Designing a minibinder against a DUF1016 protein

The starting design is a helical minibinder of 90 residues, modelled with its second and third helices lying against a DUF1016 domain-containing protein from Fischerella thermalis. Every structure and binding effect described here comes from computation, and none is an experimental result.

Target sequence: MQHLQPASLPVPHTNVTKEWLKILTQASSFSGISGKKSPWGIMADLAYKVVSRWKNHPNYNLSGLAAASGISVDRLRLLARTAAFFLPKDRVMQLSIGHHIEVMRGDPDRALYWLHQAREKGWSSKDIRLAIDGDGDPRKYSWLRCGTMSLI

Starting binder sequence: MEDEFEKLAEELLEMFERFLKELREKLREKGLTFEEVFTELAKIYVRILRELRRNVKDEEDKELAKKVKEKIAEAIMKFLEEVEEREEKR

On binder helix 2, Phe38 rests against target Pro12, Trp20 and Tyr60, and Tyr45 covers target Leu21 and Leu24 while hydrogen-bonding to target Thr25. Arg50 and Arg53 bond to the target backbone at Ala68 and Ser28, respectively. From helix 3, Ile76, Met77 and Leu80 line the target helix carrying Thr17 and Leu21.

Each mutant is compared with the template, the best design up to that point. Substitutions are always in the binder, and target residues are marked as such.

1. Q: What does Glu63→Arg, on helix 3, do? A: The predicted effect is positive, and this mutant becomes the template. Neither side chain holds a lasting contact with the target, so any benefit from reversing the charge is presumably indirect. The binder settles differently: Glu35 gains a hydrogen bond to target Ser63 and Lys43 meets target Ala67, while Leu80 leaves target Thr17.

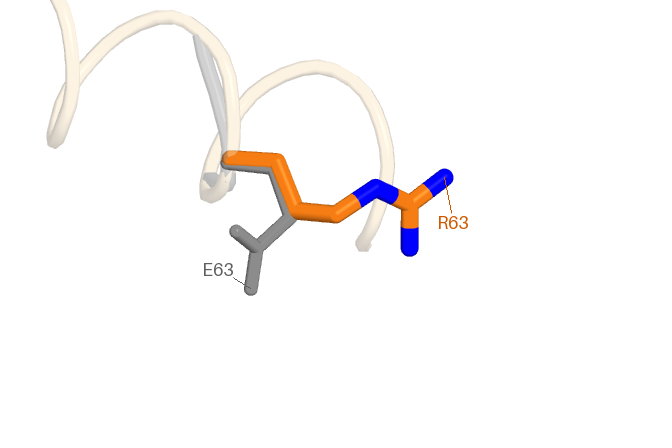
Glu63→Arg, with the old binder laid onto the new pose, the old side chain gray and the new one orange; target residues, blue in these close-ups, are too distant to appear. Each close-up shows one of several predicted models, with close polar atoms joined by dashes; some don't hold up in repeat predictions, and the text doesn't count them.

2. Q: How does Asp3→Thr, in the loop at the binder's N-terminus, fare? A: Its predicted effect is negative. Position 3 stays off the interface, yet the binder moves, losing the bond from Glu35 to target Ser63 and the contacts of Phe38 and Ala42 with target Asn59 and Gly64. The contacts do not reveal why this substitution moves it.

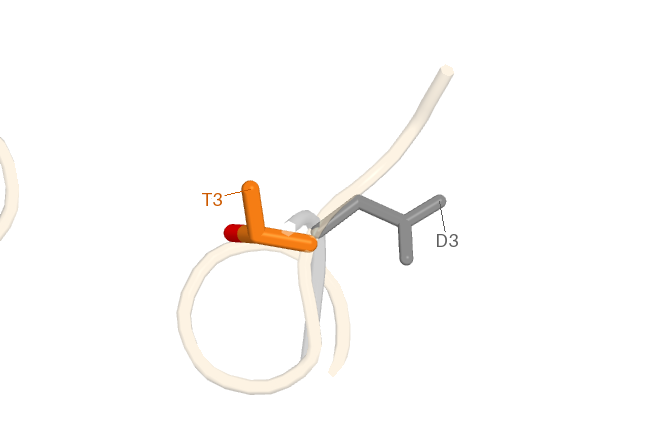
Asp3→Thr, with the old binder laid onto the new pose and no target residue near enough to draw.

3. Q: What follows from Arg53→His/Ile76→Phe, on helices 2 and 3? A: A strongly negative effect is predicted, and the binder can no longer be placed reliably. In the template, Arg53 hydrogen-bonds to target Ser28 and Ile76 lies against target Leu21. Histidine may lack the reach, or phenylalanine may crowd the leucine.

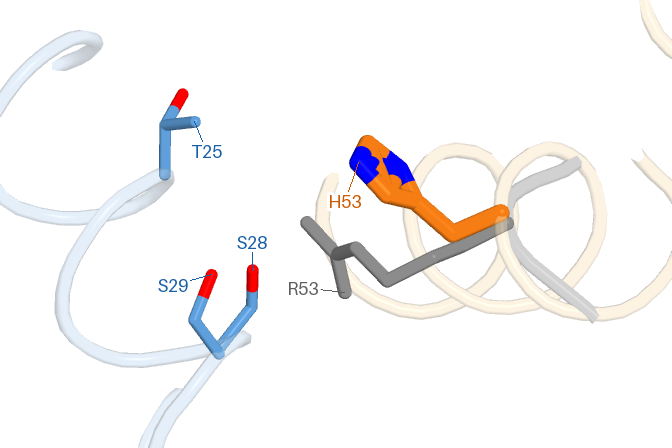
Arg53→His, with the mutant laid onto the earlier pose beside target Thr25, Ser28 and Ser29.

4. Q: And Glu35→Leu/Ala73→Phe, again one on each helix? A: The predicted effect is negative. Leucine cannot make the glutamate's hydrogen bond to target Ser63 and only grazes target Asn59. Phe73 spreads over target Lys18, Leu21 and Lys22, where alanine hardly reached Leu21, but the binder shifts and Ala42 parts from target Leu24 and Gly64. More contact at one position need not improve the whole fit.

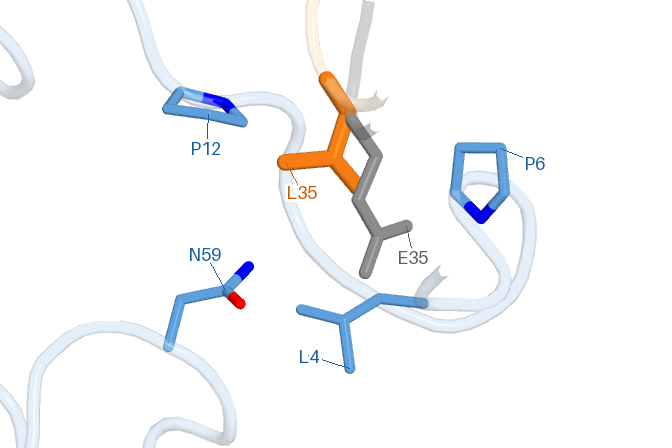
Glu35→Leu, with the old binder laid onto the new pose near target Pro12 and Asn59.

5. Q: What comes of Tyr45→Leu/Glu81→Pro/Glu88→Val? A: The prediction is sharply negative, with no dependable binding arrangement. Tyr45 had offered a ring to target Leu21 and Leu24 and a hydrogen bond to target Thr25, which leucine cannot make. Glu81 only brushed target Thr14 and Glu88 was free, but proline may disrupt helix 3, so the tyrosine's loss cannot take all the blame.

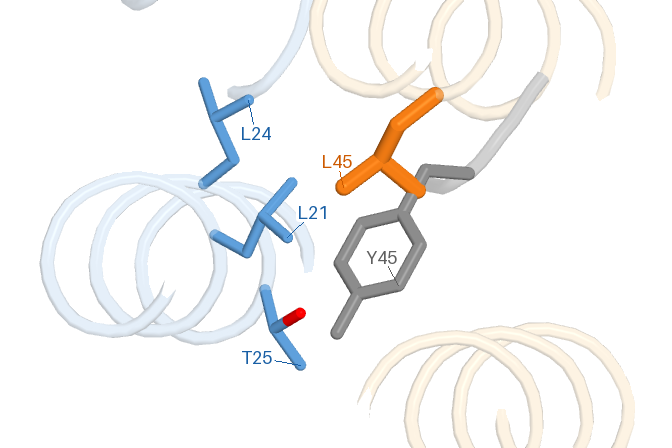
Tyr45→Leu beside target Leu21, Leu24 and Thr25.

6. Q: What happens with Glu35→Asp/Ala73→Gly, which shortens both side chains? A: The predicted effect is strongly negative, leaving the binder's placement uncertain. Aspartate may fall short of target Ser63, the glutamate's partner. Glycine removes the alanine's slight touch on target Leu21 and tends to loosen helices. Either could contribute.

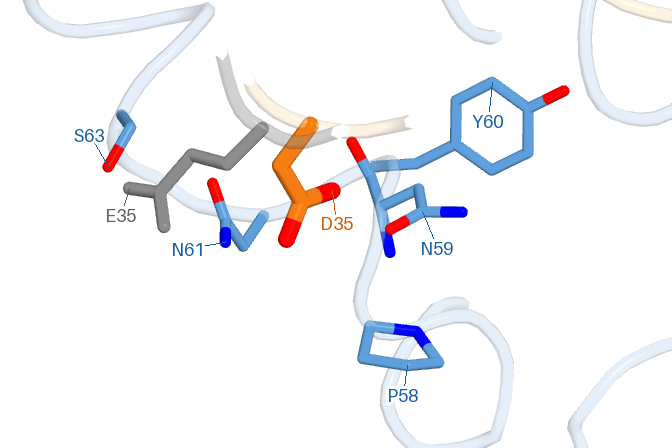
Glu35→Asp, with the mutant laid onto the earlier pose near target Asn59, Asn61 and Ser63.

7. Q: Where does Ala42→Leu/Leu49→Gln/Ala73→Leu lead? A: To a large negative predicted effect and no trustworthy model of the complex. Ala42 sat against target Leu24 and Gly64, where leucine may fit poorly. Glutamine brings a polar amide to where Leu49 met target Thr25, and Leu73 adds bulk near target Leu21. Their separate contributions are unknown.

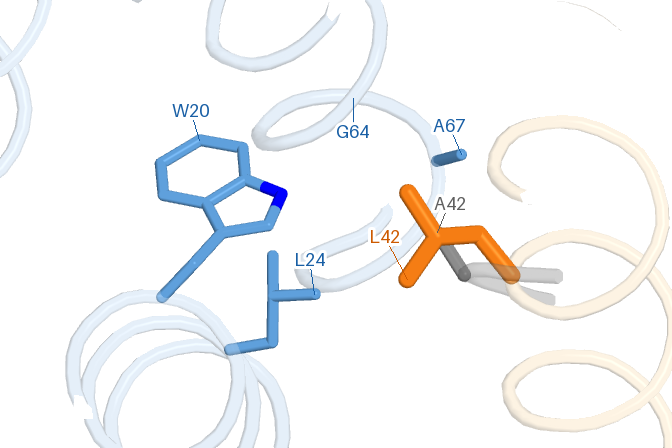
Ala42→Leu among target Trp20, Leu24, Gly64 and Ala67.

8. Q: What about Leu49→Met/Met77→Phe, which keeps both positions hydrophobic? A: The effect is predicted to be very negative, and no convincing pose emerges. Leu49 had lain against target Thr25, and Met77 against target Thr17 and Lys18. Shape probably matters as well as hydrophobicity, since a rigid ring cannot bend as methionine does, and methionine lacks leucine's branch.

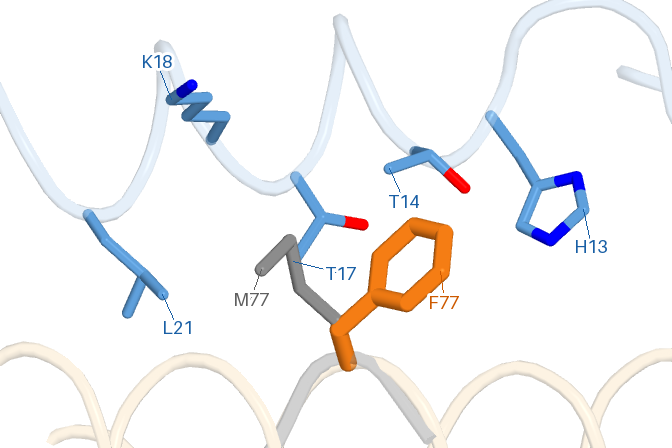
Met77→Phe, with the mutant laid onto the earlier pose near target Thr17, Lys18 and Leu21.

9. Q: What does Phe38→Leu/Ala73→Ile/Glu82→Lys bring? A: A positive predicted effect, and all three substitutions enter the template. Leu38 keeps the contacts with target Asn59 and Tyr60 but gives up target Trp20. Ile73 rests firmly on target Leu21, plausibly filling space that alanine left, while position 82 remains off the interface. Arg50 gains a bond to the backbone of target Phe30, and Glu35 loses its bond to target Ser63. The credit belongs to the set.

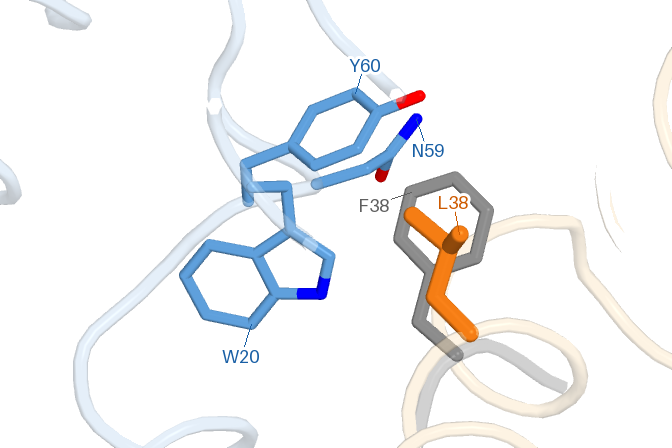
Phe38→Leu beside target Trp20, Asn59 and Tyr60.

10. Q: How does Ala42→Asn/Phe79→Ile compare? A: Here the predicted effect is positive, and both substitutions are carried forward. Position 42 trades its contact with target Leu24 for a hydrogen bond to target Trp20, whose ring NH is a natural partner for an amide oxygen. Position 79 makes no lasting target contact, though it could affect the binder's own packing. As the binder resettles, Phe34 moves from target Asn59 to His13 and Thr14, and Thr39 bonds to target Asn59. Glu35 and Lys43 release target Asn61 and Ala67, respectively.

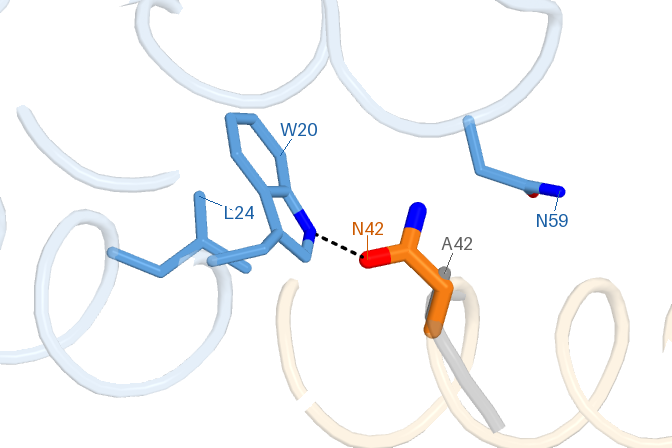
Ala42→Asn, with the old binder laid onto the new pose near target Trp20, Leu24 and Asn59.

11. Q: What does Arg50→Gln change on helix 2? A: The predicted effect is about neutral, so the template stays. Arginine only skimmed target Ala67, whereas glutamine leans on it and bonds to its backbone. Leu49 meanwhile loses target Ala68, which may offset the gain.

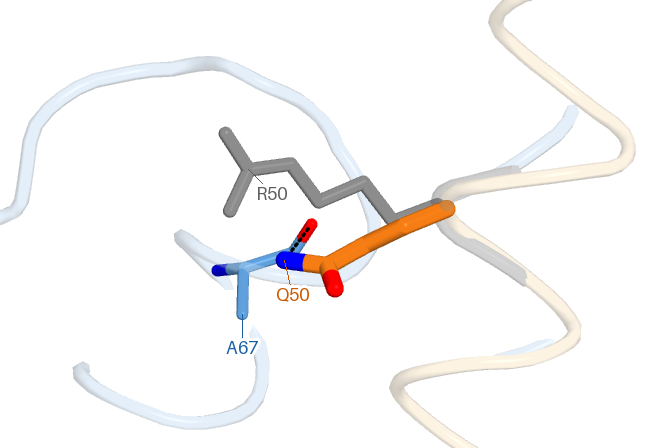
Arg50→Gln next to target Ala67.

12. Q: What is the result of Ile73→Leu/Glu84→His, both on helix 3? A: Little change is predicted, and neither is kept. Leucine meets target Leu21 as isoleucine did. His84 still touches target Thr14 but lacks the glutamate's hydrogen bonds to that residue and to the backbone of target His13. Those bonds therefore seem dispensable here, even with Tyr45, Ile76 and Leu80 also losing some contact.

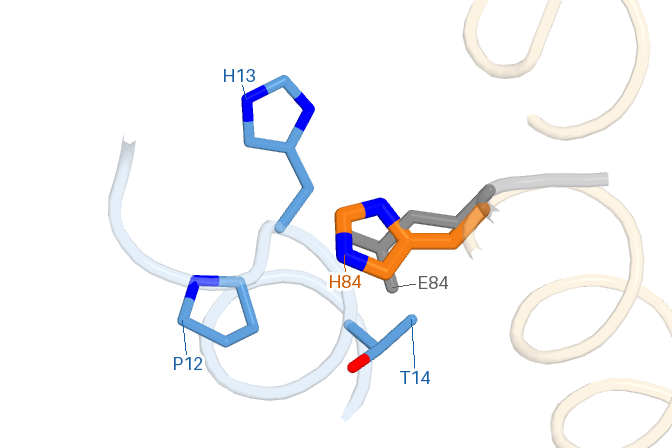
Glu84→His near target Pro12, His13 and Thr14.

13. Q: How does Phe34→Asn/Glu35→Asp/Ile73→Met turn out? A: Its predicted effect is essentially nil, and the template is unchanged. Asn34 abandons target His13 and Thr14, but Asp35 bonds to that histidine, perhaps compensating; Glu35 had only skirted target His57 and Asn59. Met73 preserves the contact with target Leu21, and Leu38 moves from target Asn59 and Tyr60 to Thr17. Unlike in mutant 6, Asp35 is part of a tolerated combination, so context matters.

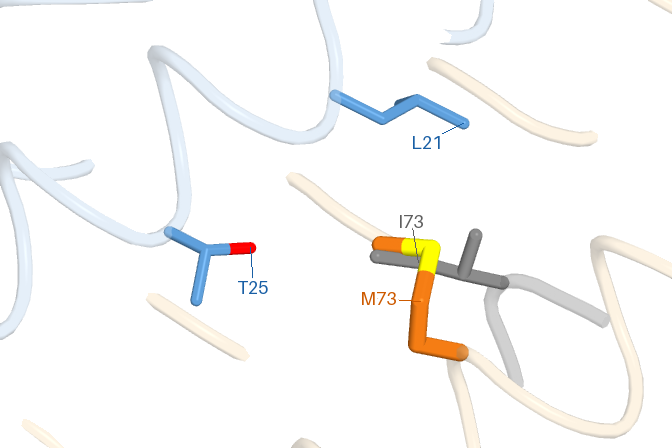
Ile73→Met beside target Leu21 and Thr25.

14. Q: What does Glu11→Lys do on helix 1? A: The prediction is neutral, and the substitution is left behind. Neither residue engages the target, which probably explains why the charge reversal matters so little.

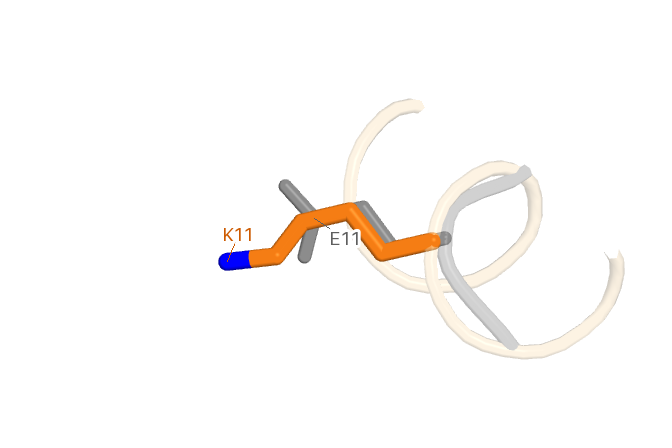
Glu11→Lys, with no target residue close enough to show.

15. Q: What follows from Asn42→Tyr/Arg53→Tyr, both on helix 2? A: The predicted effect is heavily negative, and the binder finds no reliable placement. Asn42 had bonded to target Trp20, while Arg53 bonded to the backbone of target Ala67 and Ala68 and lay along target Ser69. Tyrosine may be too bulky at 42, and at 53 it cannot mimic arginine's flexible reach and multiple hydrogen-bond donors.

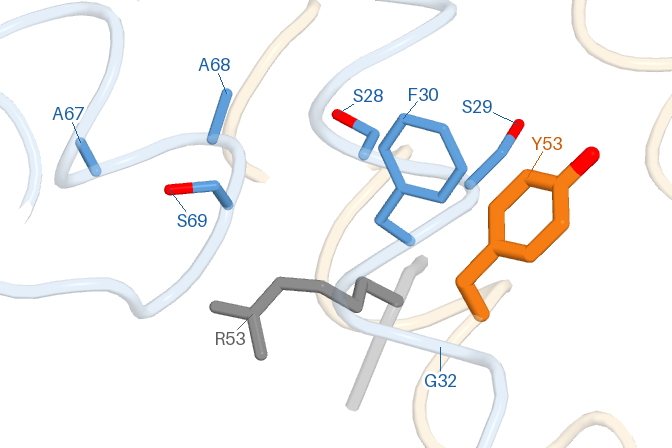
Arg53→Tyr near target Ser28, Ala67, Ala68 and Ser69.

16. Q: And Leu38→His, on helix 2? A: This lone substitution has a strongly negative predicted effect. Histidine keeps the contacts with target Asn59 and Tyr60 and even adds a hydrogen bond to target Thr17, although Leu49 loses target Ala68. Since both phenylalanine and leucine have served here, polarity is a likelier problem than the ring itself. The new bond may not repay the cost of shielding histidine from water.

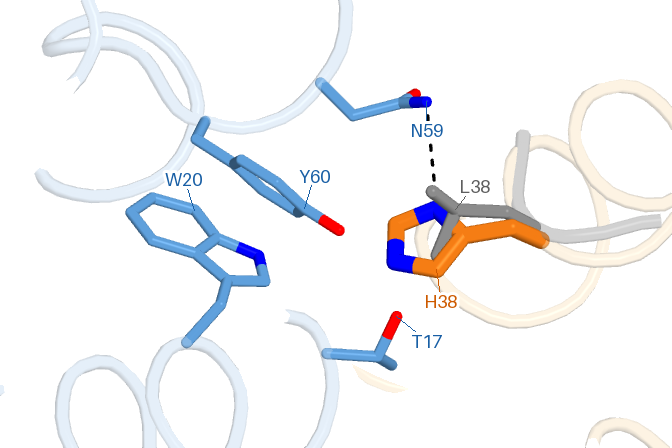
Leu38→His among target Thr17, Trp20, Asn59 and Tyr60.

17. Q: What comes of Met15→Asp, on helix 1? A: No appreciable effect is predicted, and the template stands. Neither side chain has a steady partner on the target. This says little about how well the binder's own fold would tolerate the charge.

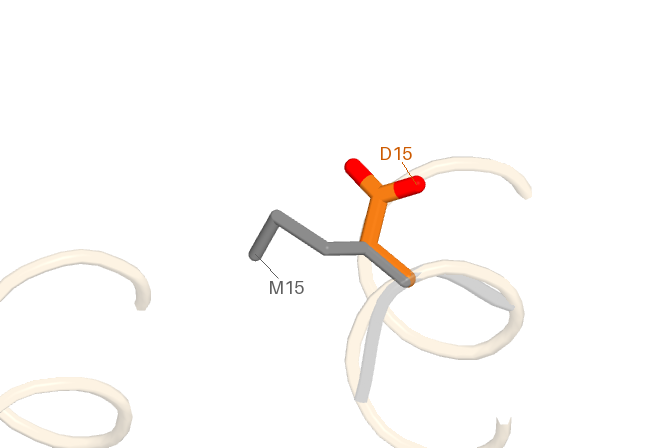
Met15→Asp, with no target residue within drawing distance.

18. Q: How does Glu35→Lys/Arg53→Met fare? A: The predicted effect is negative by a wide margin. Lys35 meets target Pro58, in a loop that glutamate only grazed. Met53 touches target Ser28 but cannot replace the arginine's bonds to the backbone of target Ala67 and Ala68. Lys69 also loses its bond to target Ser28, and Phe34 and Leu49 lose target Thr14 and Ala68, respectively. Removing arginine is a plausible cause, though Lys35 may contribute.

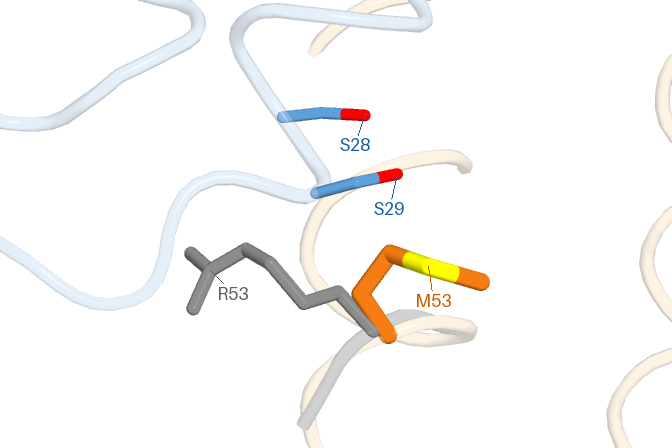
Arg53→Met, with the old binder laid onto the new pose beside target Ser28 and Ser29.

The best design overall is mutant 10, which carries Phe38→Leu/Ala42→Asn/Glu63→Arg/Ala73→Ile/Phe79→Ile/Glu82→Lys. It is predicted to bind far better than the starting design, and its interface is modelled with confidence.

Final binder sequence: MEDEFEKLAEELLEMFERFLKELREKLREKGLTFEEVLTELNKIYVRILRELRRNVKDEEDKRLAKKVKEKIIEAIMKILEKVEEREEKR

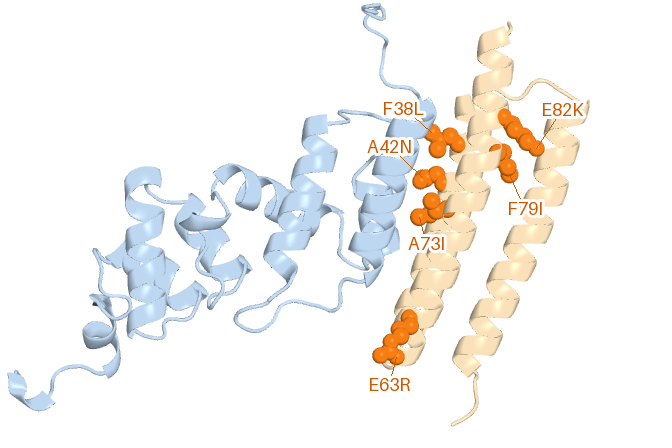
The whole final complex, with the target pale blue, the binder pale orange and the side chains that differ from the start as orange spheres.

For this target, the predictions favor a largely hydrophobic face spread over binder helices 2 and 3. Tyr45, Val46 and Leu49 cover target Leu24, and Tyr45 joins Ile73 and Ile76 around target Leu21. Met77 and Leu80 continue along target Thr14, Thr17 and Lys18. Position 73 suits a medium-sized nonpolar side chain, with isoleucine, leucine and methionine all accommodated. Position 38, against target Asn59 and Tyr60, also favors a nonpolar residue such as leucine.

Well-placed polar groups complete the modelled interface: a compact amide at 42 for target Trp20, the Tyr45 hydroxyl for target Thr25, Thr39 for target Asn59, Lys69 for target Ser28, and arginine at 53 for the backbone of target Ala67 and Ala68. Positions 34, 35, 50 and 84 appear more forgiving.

The clearest thing to avoid is histidine at 38. The predictions also discourage replacing Arg53, Tyr45, Leu49, Ile76 or Met77, placing leucine or tyrosine at 42, and putting glycine or proline into helix 3, although each of these was tried only alongside other substitutions.